An arginine stands out at this site, a positive charge at the end of a strand segment of tyrosine, isoleucine and phenylalanine. It belongs to our target, a bacterial bis(5'-nucleosyl)-tetraphosphatase [asymmetrical], which we approach with a 92-residue minibinder. Every structure and outcome here is computed, and none is confirmed by experiment.

The target: MIFEKSIGAIVFRKEEDKILFLLLCQATKKNYFGFVKGAQEIGETFEETIKRETMEEAGIEEIKIAPGFEEKESYIFRDIYENPENPPLVKKEVVYYLAETHQKKIKLSEEHTAYKWLEFEEAKNLLKFKGAKAILEKAFIFLNKHDKI

The starting binder: MDRRRIMDLREIVHGVLNDVKEYFPDAVYIAPPALIGEDGEIIQGVERMDKEGKITEIFREPFEEFEKMFNKMDYDERLKFLYEIVKEYENQ

Computed backbone of the complex, before any changes:
Amino acid sequence: MIFEKSIGAIVFRKEEDKILFLLLCQATKKNYFGFVKGAQEIGETFEETIKRETMEEAGIEEIKIAPGFEEKESYIFRDIYENPENPPLVKKEVVYYLAETHQKKIKLSEEHTAYKWLEFEEAKNLLKFKGAKAILEKAFIFLNKHDKI
Amino acid sequence: MDRRRIMDLREIVHGVLNDVKEYFPDAVYIAPPALIGEDGEIIQGVERMDKEGKITEIFREPFEEFEKMFNKMDYDERLKFLYEIVKEYENQ
Repeated sequence: MIFEKSIGAIVFRKEEDKILFLLLCQATKKNYFGFVKGAQEIGETFEETIKRETMEEAGIEEIKIAPGFEEKESYIFRDIYENPENPPLVKKEVVYYLAETHQKKIKLSEEHTAYKWLEFEEAKNLLKFKGAKAILEKAFIFLNKHDKI
Repeated sequence: MDRRRIMDLREIVHGVLNDVKEYFPDAVYIAPPALIGEDGEIIQGVERMDKEGKITEIFREPFEEFEKMFNKMDYDERLKFLYEIVKEYENQ
């Protein structure tokens, strides 16, 4: 079994007393919104990957990673491009971190057609997959614990 | 066949199967993006892996037919469709 790892970022900003989450829609995945994510390049820390991916996908120049949040999702698939007659099993893991920005303006890459800044309930409803909803919910709970100091 | 199209469908199918897995926690469900059949056709499969790592093919359909059908479904229809495939196998 081959292992692949991607780094994801739950990007948020604060507006007065509201928390707004960034969701992006890829051009080829009509109406499926999700988080920033991408492959970690050779020699990158996860912080460097997040900084690069948020800039490339969303035009966000600065972010601050919230310490203590790390959530994972995974699935297994066959990679027909490695060996089409006997495709190897690949376990893909995405590790999500929580990233704050003060930047409201988004500049999408060519791979994305839309973005939204949404409060928790609206963001949760827009995300289709239960795994993504669960990760968002954990992020929201985490952020509310920090607000109750 | 467009590699991007196959890979994007794969991600959606896996997202739905991960949601189906919540109803069947003892197994891992794999949806290969495609397999090459005996005559070179592209096939959309669903495989079940058990706790011992044994793999069984539980669903197979020509990719173009699967894609055509699946793209007409919304999320709830896709969830029900894949759930029934898995449930039928698990209830044998």

The binder's first helix supplies much of the starting interface, reaching the target's strand residues Y75 and F77 and its loop residues T28, K29, Y32, Y81 and K130. Binder E47 pairs with that arginine, target R78. Both chains have a Y75 and an R78, so watch whose is whose. Mutations are always in the binder, and each round starts from the running best.

Q: What do M7K and H14Q, both in the first helix, do to the strength of the complex?

A: They are predicted to strengthen it. M7 lies against target Y81, whereas lysine finds no lasting partner. Glutamine at 14 rests on target Y75 and F77, as histidine does. These contacts do not explain the gain, and this round cannot divide the credit. Both mutations go forward.

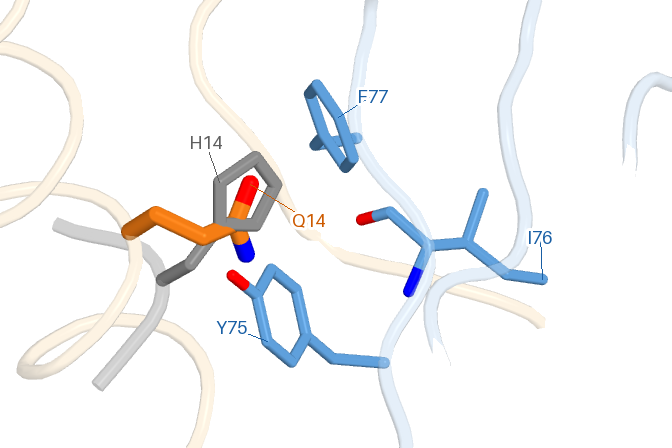
H14Q beside target Y75, I76 and F77, with the old side chain gray, the new one orange and target residues blue. Dashes in these pictures mark polar contacts in a single prediction; a bond that most other predictions lack is treated as absent in the text.

Q: Consider Y75F, in the binder's third helix. Does it raise, lower, or preserve binding?

A: It lowers predicted binding sharply. The tyrosine leans on target K128 and F129, and with phenylalanine the binder can no longer be placed reliably. Only a hydroxyl is removed, so that group presumably matters, though no hydrogen bond from it to the target appears.

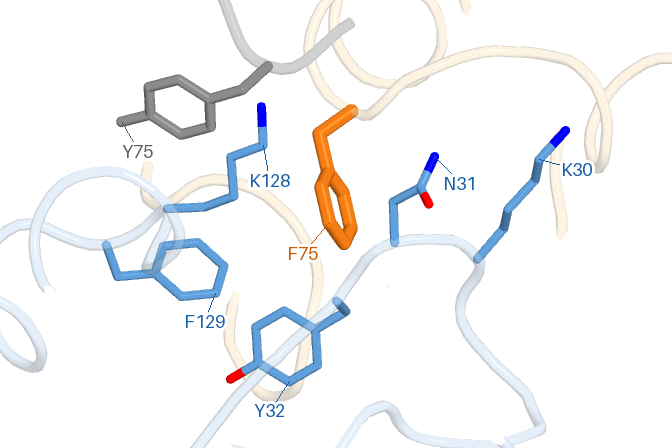
Binder Y75F with target Y32, K128 and F129.

Q: How does I12L, in the first helix, fare against the running best?

A: It is predicted to fare far worse. I12 nestles against target K29 and Y32, while the leucine variant has no trustworthy docking. The two side chains are equal in size and similarly greasy, which suggests that the position of the branch matters.

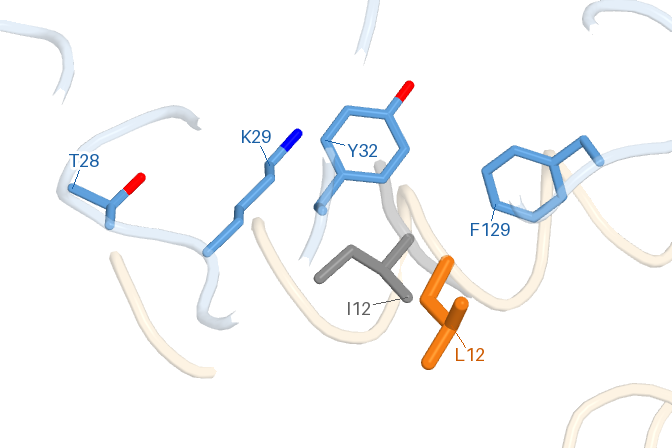
I12L amid target T28, K29, Y32 and F129.

Q: What does R3L, near the start of the first helix, do to the complex?

A: It strengthens the modelled complex. Arginine only grazes target Y81, and leucine brushes both I80 and Y81. A nonpolar side chain plausibly suits this hydrophobic loop better than a charge, although the contacts are light. L3 joins the running best.

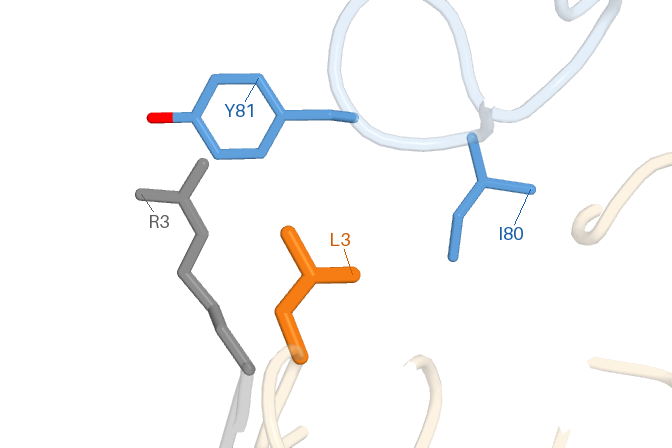
R3L near target I80 and Y81.

Q: Consider D8G, also in the first helix. Does binding rise, fall, or hold?

A: Predicted binding falls steeply. D8 sits against target T28 and hydrogen bonds to it, and the glycine variant's placement is uncertain. Glycine has no side chain to make that bond and tends to loosen helices, so either could be the cause.

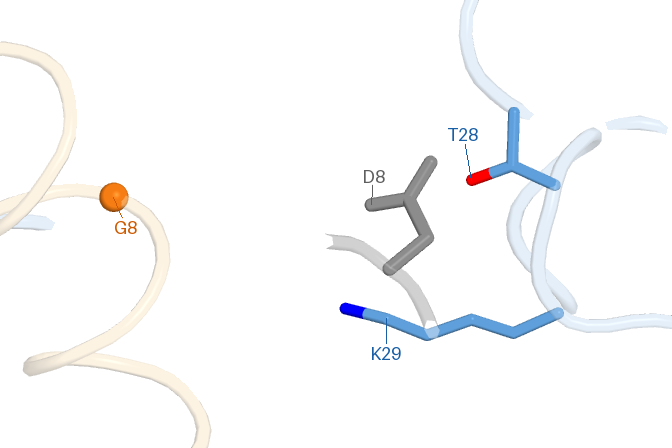
D8G, overlaid on the earlier design's pose, with target T28 and K29.

Q: How does N18V, further along that helix, compare with the running best?

A: It comes out far worse in the prediction. N18 touches target Y75, and with valine no convincing complex emerges. Valine branches close to the backbone and lacks the amide, so it may fit both the helix and the tyrosine poorly.

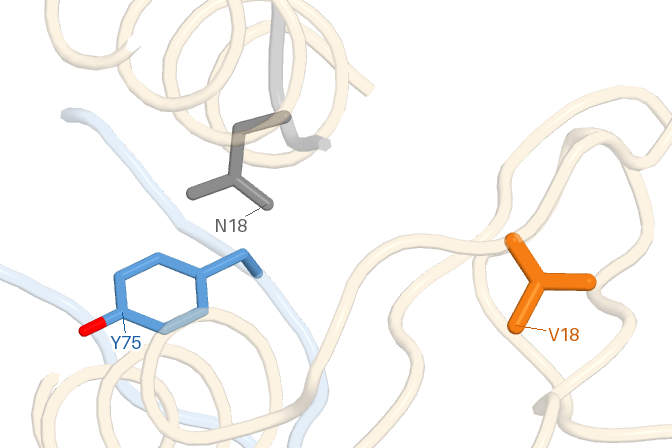
N18V, overlaid on the earlier design's pose, with target Y75.

Q: What does K7M, which returns methionine to the first helix, do to the strength of the complex?

A: It increases the computed strength. Lysine has no consistent contact, while methionine lies against target I80 and Y81, natural partners for a flexible, nonpolar chain. M7 goes forward. This suggests that H14Q drives the first round's gain, though position 3 has changed in between.

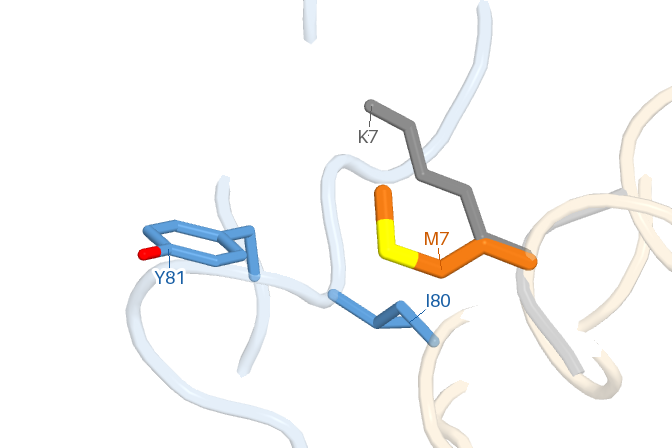
K7M beside target I80 and Y81.

Q: Consider G15E, in the middle of the first helix. Does it raise, lower, or preserve binding?

A: It greatly lowers expected binding. Glycine just skims target F129, and glutamate presses against it. More contact need not help: the likely cost is a bulky, charged group where the ring needs room.

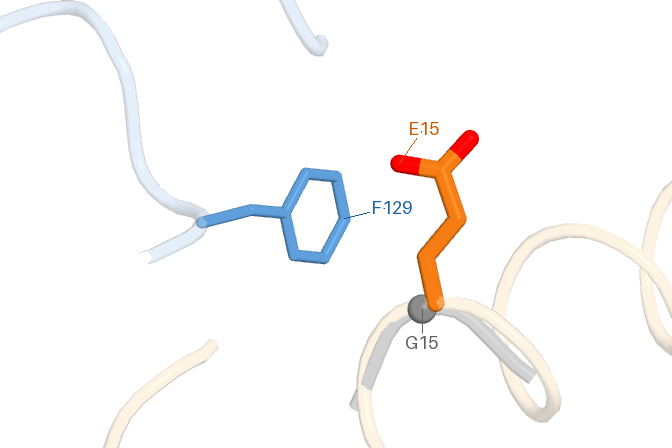
G15E beside target F129.

Q: How does P32S, in the loop after the binder's first strand, fare?

A: Far worse, by prediction. Proline lightly touches target R78, and serine loses that touch. Elsewhere, binder R4 gains a backbone hydrogen bond to target Y81, binder I6 meets target I80, and binder R10 moves from target I80 to F77. Binder L35 and I36 lose target I80 and E85, respectively. Proline's rigidity may be what holds this loop in register.

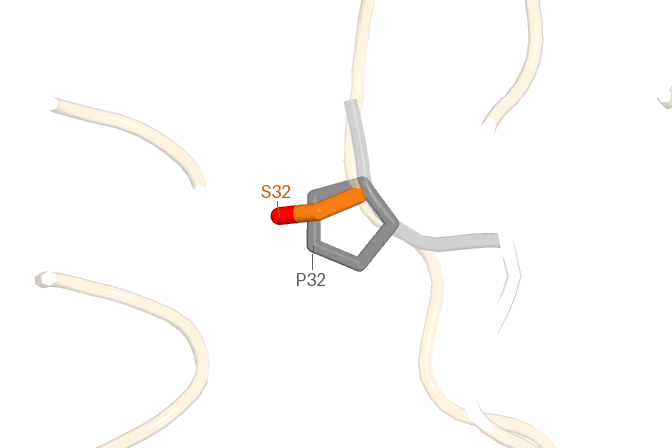
P32S, with no target residue near enough to draw.

Q: What do G15S and N18R, a helical turn apart, do to the complex?

A: They are predicted to weaken it severely. G15 lies close to target F129 and N18 against target Y75, but the variant has no dependable position. Both side chains grow, so crowding is plausible, though neither can be blamed alone.

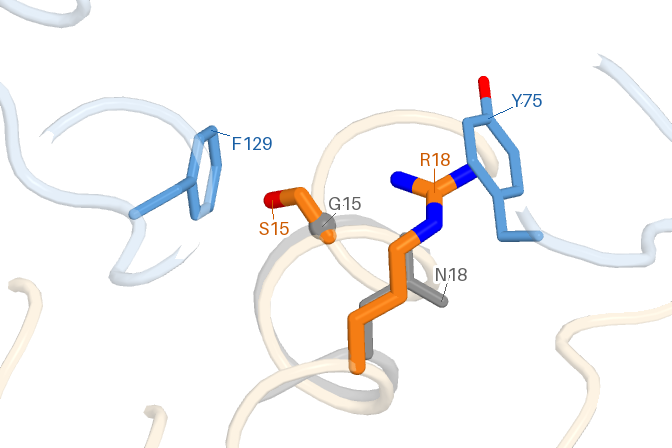
G15S and N18R, overlaid on the earlier design's pose, with target Y75 and F129.

Q: Consider N18S. Does binding rise, fall, or hold?

A: Modelled binding falls a long way. Serine loses asparagine's contact with target Y75, and binder Q14 lets go of that ring too. Polarity alone seems insufficient. Taken with valine, this points to a need for asparagine's reach and shape.

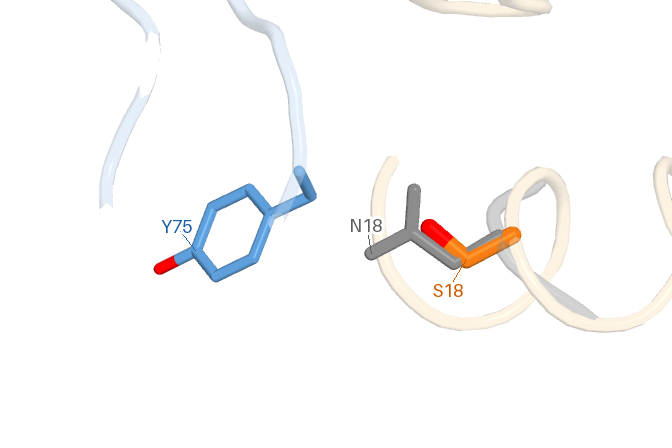
N18S near target Y75.

Q: How does N18S combined with P32L fare against the running best?

A: The pair is predicted to fare far worse. Leucine meets target R78 more fully than proline does, but binder positions 14 and 18 again lose target Y75, and binder D19 loses target F129. Binder L3 and I6 settle on target I80 as binder R10 leaves it for F77. N18S is already costly alone, so we learn only that leucine does not rescue it.

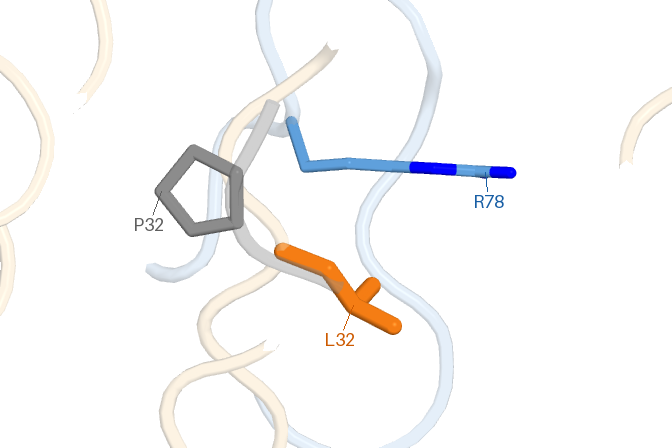
P32L beside target R78.

Q: What does E47F, on the binder's second strand, do to the strength of the complex?

A: It cuts the predicted strength heavily. Glutamate forms a salt bridge with target R78, and the phenylalanine variant cannot be docked with confidence. A ring can stack on arginine, but here it apparently cannot replace the opposite charge.

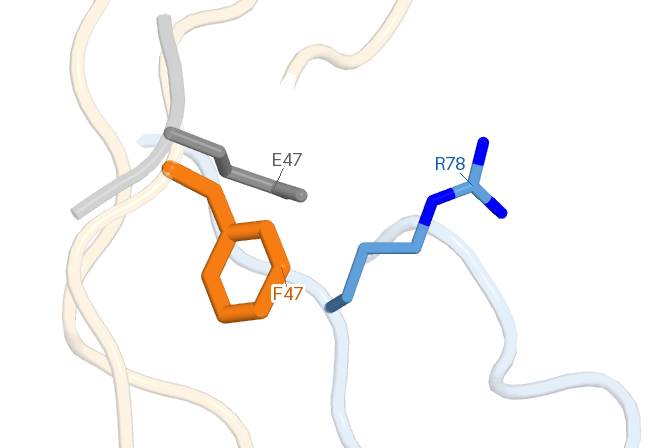
E47F beside target R78.

Q: Consider Y29F, on the first strand, with I36V, in the following loop. Do they raise, lower, or preserve binding?

A: They lower computed binding sharply. Y29 covers target I76 and L89, while I36 touches target P84 and E85 and shares a backbone hydrogen bond with P84. Trimming a hydroxyl and a methyl leaves the binder's placement in doubt, and we cannot tell which loss matters.

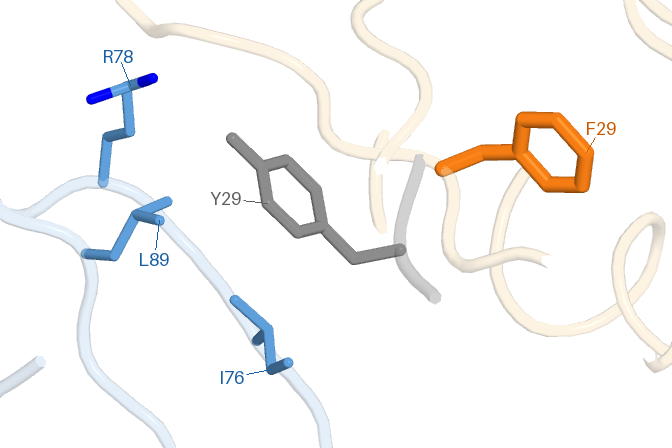
Y29F with target I76, R78 and L89.

Q: How does N18V in the helix, together with A34D in the loop, fare?

A: Far worse in the prediction. N18 contacts target Y75 and A34 tucks against target P87, whereas the variant finds no reliable fit. A charge beside that proline may be unwelcome, but N18V alone already does great harm, so the effect of A34D stays open.

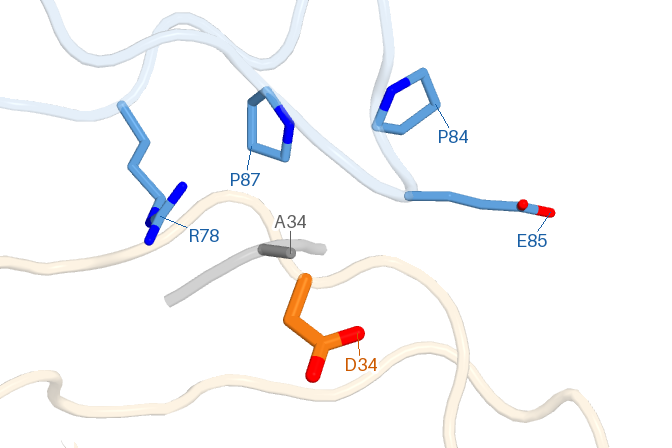
A34D, overlaid on the earlier design's pose, with target R78, P84, E85 and P87.

The best design overall comes from round seven. It differs from the start by R3L and H14Q, and it is predicted to bind far better.

Its sequence: MDLRRIMDLREIVQGVLNDVKEYFPDAVYIAPPALIGEDGEIIQGVERMDKEGKITEIFREPFEEFEKMFNKMDYDERLKFLYEIVKEYENQ

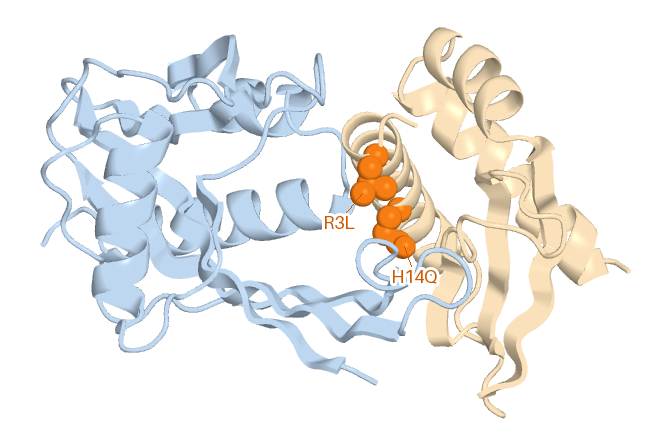
The whole final complex, with the target pale blue, the binder pale orange and side chains that differ from the start as orange spheres.

So what does this target want from a binder? Along the first helix, the predictions favor nonpolar L3 and M7 against target I80 and Y81, and the amides Q14 and N18 against target Y75, with less direct evidence for Q14. They favor D8 hydrogen bonding to target T28, isoleucine at 12 against target K29 and Y32, and glycine at 15 beside target F129.

Beyond that helix, they favor proline at 32, an acid at 47 for target R78, and binder Y75, hydroxyl included, against target K128 and F129. Binder Y29, A34 and I36 are sensible to keep, though each is tested only in a pair. The predictions argue against positive charges facing the target's hydrophobic loop, bulk at 15, shorter side chains at 18, and assuming that a conservative swap is harmless.